User: The target is KefF, the glutathione-regulated K+ efflux system regulator from Bacteroidota.

Target sequence: MKKILILFAHPKFEHSDIQARLLASIAGLENILVRDLYELYPDFQIDVQKEQEAIFEADVLVWQHPIYWYSCPPLLKQWIDLVLEFGWAYGKSGIYLKDKYIFNAVSSGGSAEVYSTTGRNRYTLEEFLRPFEQTAYLCNMRYLKPFHLAGTHNIPKEELDRKAMEYRNFLLKLRDEPIEEPFIQKP

Starting minibinder: MARLSKRERRRLFERLYREYAESGDEKQFAKDLREFLDSIPDDDDEQDRLAYRIAKAAFGIRR

Predicted starting complex, target first:
């Protein structure tokens, strides 16, 4: 079984039943761990060595967060800026993340249709996530198709629970099965 | 049981969630979660803290 580490970044988790229900579907799964970054580092004082040790041990990484201004909450950006260190994560000697899989698992108030070439945002979710994809590429990681929980402003509970089960099943597949080349998002 | 290991606690949480997913009975899940959370030792485990936060944020459970 592969080890999956979820780097979870939500500054107001206690006020978000959306994210809590998403996490409930996966929180007991073997070899799937969640690091709640805002709980660990409310002062933004990231323990770089501890984070590097944690992600080194994982086979699959997940950046899980709401979409804030088409991107991520600031603590996840701080994590990326500090933890993905030159000479460790990238650069000539920076080999410690090579061949790991990574993707963004994101929630948005806007619907999936809004995140399309014909929708109000004019760009797909994948296009908005290009900086994360490029970051993964620089670190020699394999970027997977993002998971999108869209339309959360108006999502019925039954649909939310169904999406949570989809997320759970997706992670179980990544944990238990070989990851095939056609499902890897290439730069 | 007197004391569940970390692995046993995670398996129990997973089983309770599966039962909820099959039944749709949120009241029963909240009751089961409260009993589960009362069984957690004070060893400051990250995944146990996550279970508390999930229960509070989504299922109306207080500590």
């Amino acid at each position: 079984m592969k080890k999956i580490l979820i780097l979870f970044a939500h500054p107001k988790f206690e006020h978000s039943d959306i994210q809590a229900r998403l996490l409930a579907s996966i929180a007991g799964l073997e070899n799937i761990l969640v690091r709640d970054l805002y709980e660990l580092y409310p002062d933004f004082q990231i323990d770089v060595q501890k984070e590097q040790e944690a992600i080194f041990e994982a086979d699959v990484l997940v950046w899980q967060h709401p979409i804030y201004w088409y991107s991520c909450p600031p603590l996840l950006k701080q994590w990326i800026d500090l933890v993905l260190e030159f000479g460790w994560a990238y650069g000539k000697s920076g080999i410690y993340l090579k061949d790991k899989y990574i993707f963004n698992a994101v929630s948005s108030g806007g619907s999936a249709e809004v995140y399309s070439t014909t929708g109000r945002n004019r760009y797909t979710l994948e296009e908005f996530l290009r900086p994360f994809e490029q970051t993964a590429y620089l670190c020699n990681m394999r970027y997977l198709k993002p998971f999108h929980l869209a339309g959360t402003h108006n999502i019925p509970k039954e649909e939310l629970d169904r999406k949570a089960m989809e997320y759970r099943n997706f992670l179980l597949k990544l944990r238990d099965e070989p990851i095939e080349e056609p499902f890897i998002q290439k730069p | 049981m007197a004391r569940l290991s970390k692995r046993e606690r995670r398996r129990l949480f997973e089983r309770l969630y599966r039962e909820y997913a099959e039944s749709g009975d949120e009241k029963q899940f909240a009751k089961d979660l409260r009993e589960f959370l009362d069984s957690i030792p004070d060893d400051d485990d990250e995944q146990d803290r996550l279970a508390y936060r999930i229960a509070k944020a989504a299922f109306g459970i207080r500590r």

All structures and binding effects here come from computation, not experiment.

The first design combines Y17E and E26D. Binder Y17, in helix 1, rests against target A24, S25 and R168, while E26, in helix 2, forms salt bridges with target R21 and K157. How does it bind compared with the starting design?

Expert: It is predicted to bind far more weakly, with no reliable pose. Losing the aromatic ring or shortening the acid could be responsible. The start remains the running best.

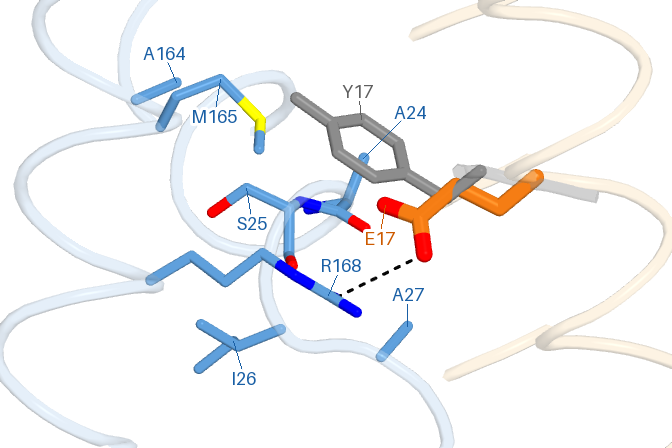
Y17E near target A24, S25 and R168, with the old side chain gray, the new one orange and target residues blue. In every panel, a dashed line is a polar contact in that particular model; the description keeps to bonds found in a majority of the models.

User: What happens to binding with E26T alone, which replaces the acid facing target R21 and K157?

Expert: Predicted binding goes down. T26 makes no lasting contact, probably because threonine lacks the charge and reach to pair with those basic residues.

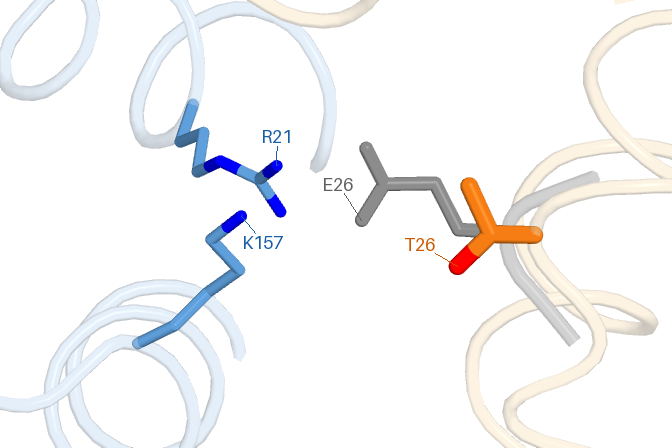
E26T with target R21 and K157.

User: Binder E46, in helix 3, pairs with target R35. A58, in the same helix, touches target D17 and A20, and its backbone hydrogen-bonds to R21. Which way does binding move with E46R plus A58E?

Expert: Sharply downward in the prediction, with no dependable pose. Each mutation puts like charges close together, so either could contribute.

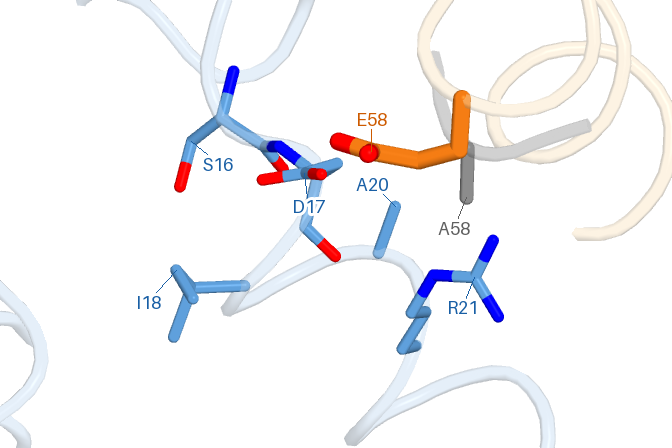
A58E laid onto the earlier design's pose, near target D17, A20 and R21.

User: Does E46Q, neutralizing the partner of target R35, help or harm?

Expert: Neither, really, as modelled. Q46 hydrogen-bonds to target E39 instead, and binder L50 picks up target F13. The salt bridge seems dispensable, but the running best stays.

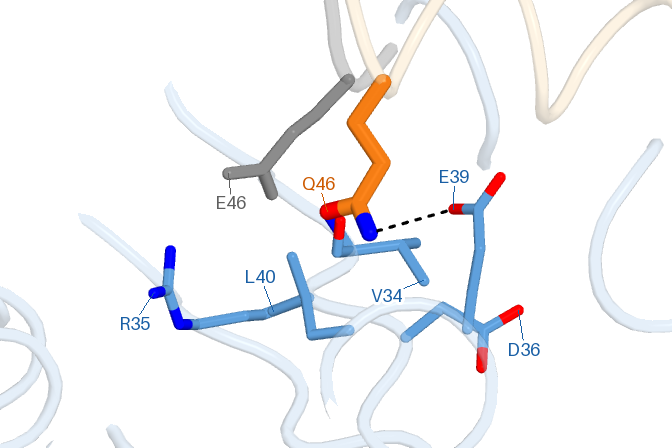
E46Q with target R35 and E39.

User: Binder F59, in helix 3, lies against target R21 and A24. Describe how F59L compares with the running best.

Expert: It is expected to bind more weakly. L59 has no persistent contact, and binder A58 loses its touch on target A20 and its hydrogen bond to R21. New contacts elsewhere, including binder I54 with target F13, apparently don't compensate. The ring may help seat this end of the helix.

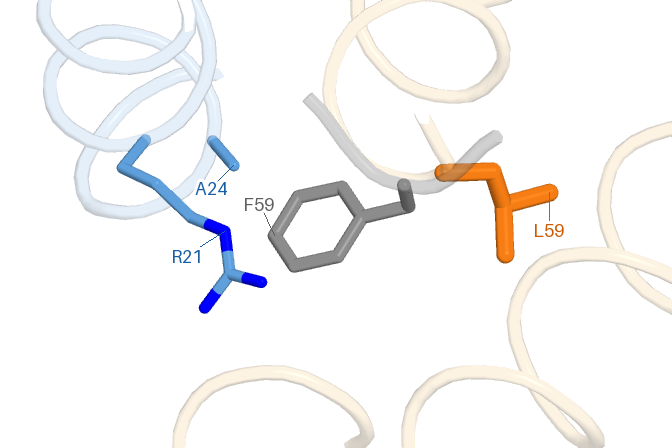
F59L beside target R21 and A24.

User: Y17L replaces the ring on target A24, S25 and R168, and A57K replaces a helix 3 alanine touching target E14. What happens with both?

Expert: Predicted binding falls steeply, and no trustworthy pose emerges. Leucine may cover the tyrosine's patch poorly, or lysine may be too bulky despite its complementary charge.

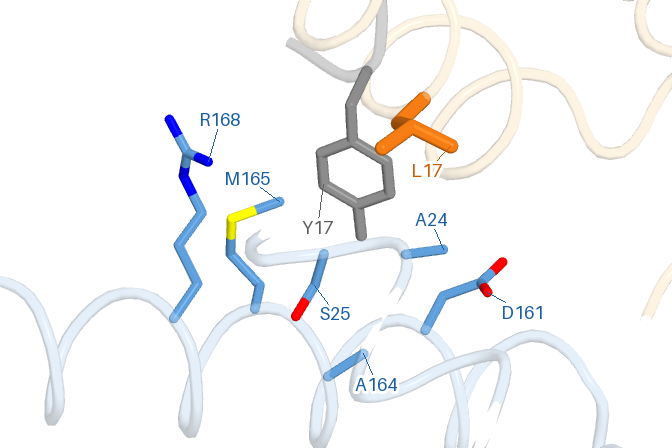
Y17L among target A24, S25, M165 and R168.

User: Binder A21, in helix 1, only grazes target M165. R53, in helix 3, leans on target F13 and forms salt bridges with D36 and E39. In which direction do A21S and R53Q together take binding?

Expert: Far downward, by prediction, leaving the pose uncertain. Removing the positive charge from that acidic patch is a plausible cause, though A21S may contribute.

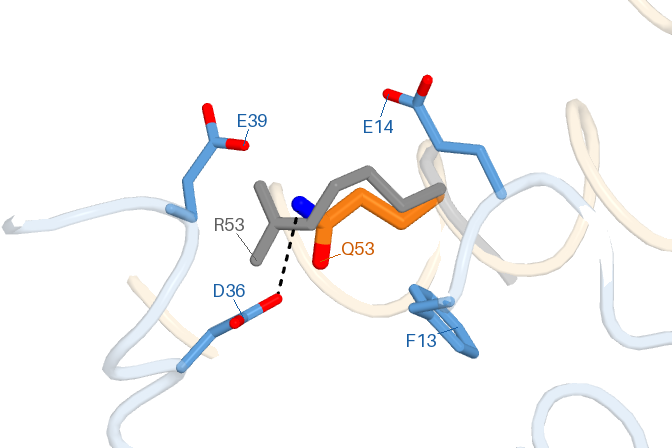
R53Q with target F13, D36 and E39.

User: E26P replaces the partner of target R21 and K157. Q47M replaces a helix 3 glutamine that touches target L33 and hydrogen-bonds to the V34 backbone. Does the pair help or harm?

Expert: It harms predicted binding greatly, and no convincing pose is found. Proline removes the charge and may disturb helix 2, while methionine cannot supply glutamine's hydrogen bond. Their effects can't be separated.

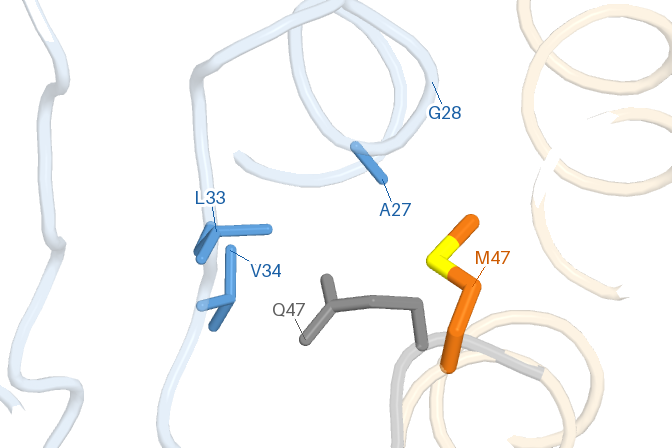
Q47M near target L33 and V34.

User: Binder E14, in helix 1, contacts target G28 and L29 and forms a salt bridge with R168. Binder A57 touches the target's own E14. How does E14K with A57E compare with the running best?

Expert: It is predicted to bind much more weakly, without a settled pose. Repulsion could arise at either site: lysine near target R168, or glutamate near target E14.

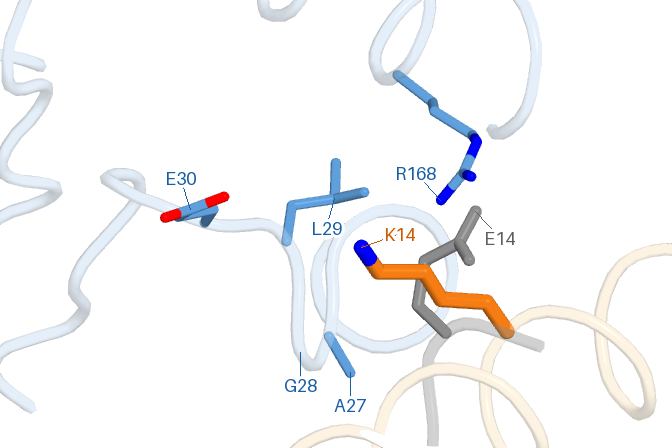
Binder E14K with target G28, L29 and R168.

User: Binder F13, in helix 1, sits on target A24 and A27. What does F13L do to binding?

Expert: It likely stays put in the model, so the running best is unchanged. L13 keeps only A27. Binder Y17 gains target A27 but loses S25 and R168, and binder E14 no longer nestles against R168. A smaller hydrophobic side chain seems adequate here.

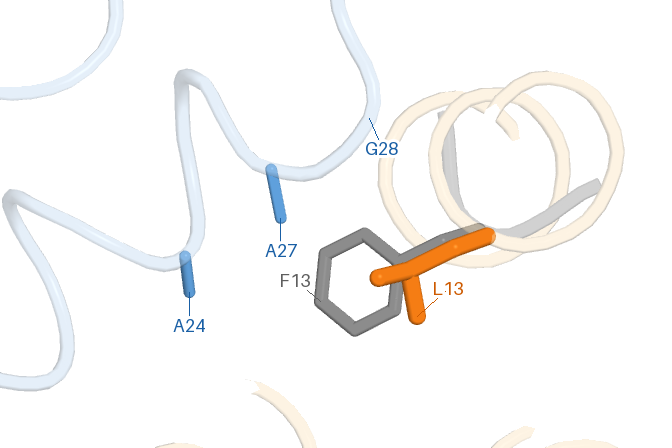
Binder F13L beside target A24 and A27.

User: For R53H alone, replacing the arginine against target F13, D36 and E39, which way does binding go?

Expert: Steeply downward in the prediction, with no reliable pose. Histidine is shorter and mostly uncharged. Together with the R53Q design, this suggests that the acidic patch needs a long, positive side chain.

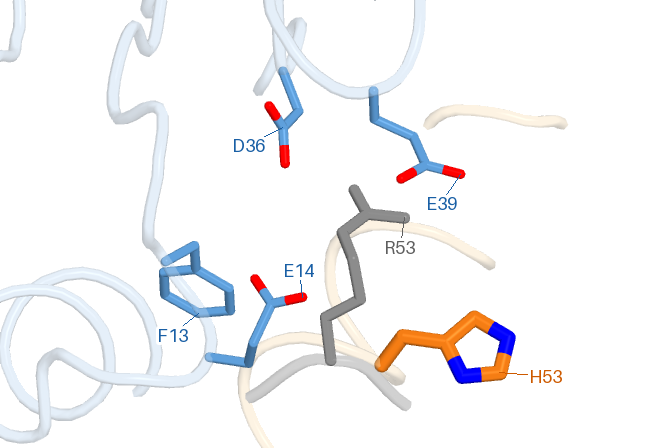
R53H with target F13, D36 and E39.

User: Tell me plainly whether A58E by itself, replacing the alanine beside target D17, A20 and R21, helps or harms.

Expert: It harms, and the predicted loss is large. E58 touches target A20 and R21, forming a salt bridge with R21 and a hydrogen bond with its backbone. However, binder Y20 loses its hydrogen bond to target D161, and F59 loses R21. Burying an acid near target D17 may cost more than the salt bridge returns. This mutation could also account for the earlier result with E46R.

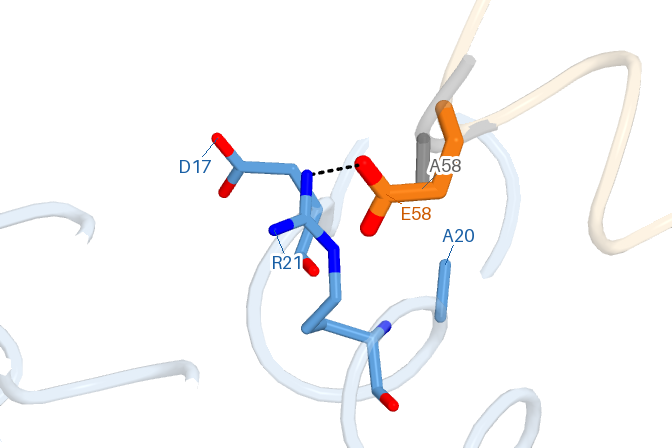
A58E with target D17, A20 and R21.

User: Binder Y20, in helix 1, hydrogen-bonds to target R21 and D161. Describe how Y20K compares with the running best.

Expert: Its modelled binding is far weaker, and the pose is unresolved. Lysine might suit D161 but would probably repel R21, whereas tyrosine's neutral hydroxyl can serve both.

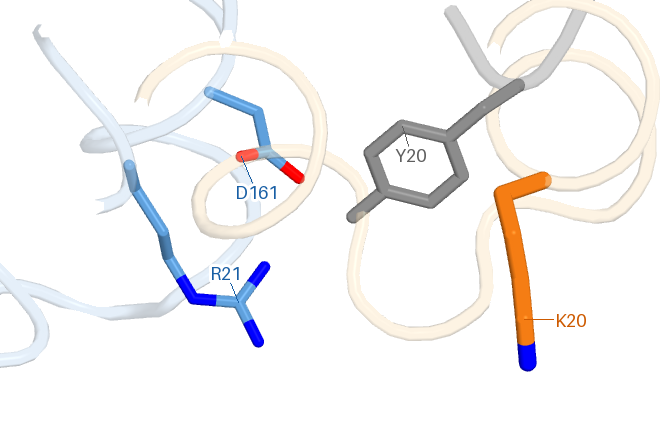
Y20K laid onto the earlier design's pose, with target R21 and D161.

User: What happens with A58L, at the alanine next to target D17, A20 and R21?

Expert: Predicted binding goes up, making this the running best. L58 fits against target A20 and R21. Binder Y20 and E26 now also press against target D161 and K157, respectively, although F59 loses R21. Compared with glutamate, leucine probably fills the space without the cost of burying a charge.

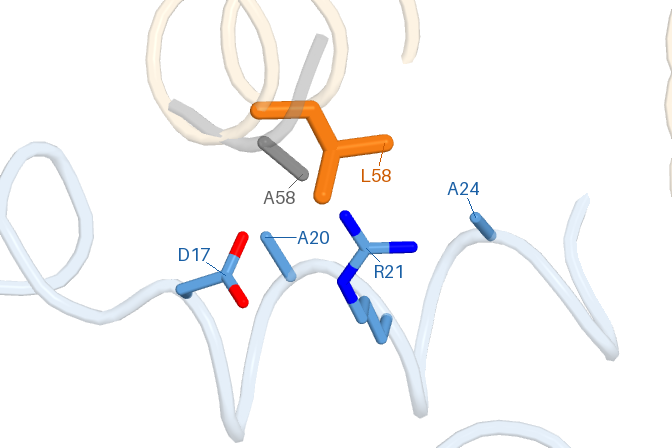
A58L among target D17, A20, R21 and A24.

User: On top of A58L come E35A, in binder helix 2, and A51R, in helix 3. Neither original residue holds a contact with the target. Which way does binding move?

Expert: Upward: predicted binding improves, and both mutations are kept. R51 hydrogen-bonds to the backbone of target A27, while A35 stays off the target. Binder R10 gains a hydrogen bond to the target G28 backbone and contact with E30, and Y17 reaches M165. Binder R7 loses its salt bridge with target E30, and binder E14 stops resting on L29 and R168, though its salt bridge remains. Arginine's reach may explain the gain, but neither mutation appears alone, so the credit is uncertain.

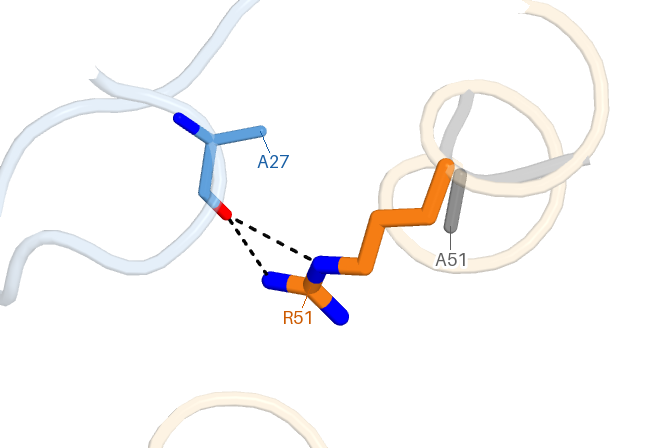
A51R with target A27.

User: Which design is best overall, and what does this target want?

Expert: The design carrying E35A, A51R and A58L has a confidently modelled interface and is predicted to bind far better than the start.

Final sequence: MARLSKRERRRLFERLYREYAESGDEKQFAKDLRAFLDSIPDDDDEQDRLRYRIAKALFGIRR

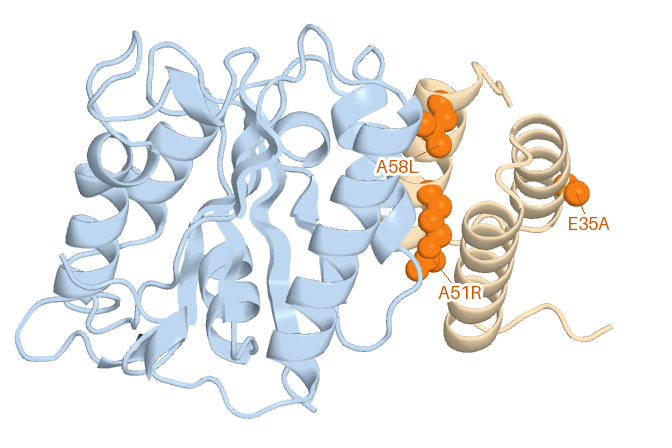
The final complex, with the target pale blue, the binder pale orange and side chains that differ from the start as orange spheres.

The predictions favor hydrophobic cover along the target helix spanning A20 to A24, supplied by binder F13, Y17, I54 and L58. Position 13 tolerates leucine, while 59 prefers phenylalanine in the starting design, although F59 has no steady contact in the final one.

Around that cover, they favor matched polar groups: binder R53 for target D36 and E39, E26 for R21 and K157, and Y20's hydroxyl for R21 and D161. Position 46 accepts glutamate or glutamine. Binder E14, Y17, Q47 and A57 seem worth keeping, and R51 with A35 worth adding, though that evidence comes only from paired mutations.

The predictions argue against an acid at 58, lysine at 20, and short, uncharged replacements at 26 or 53.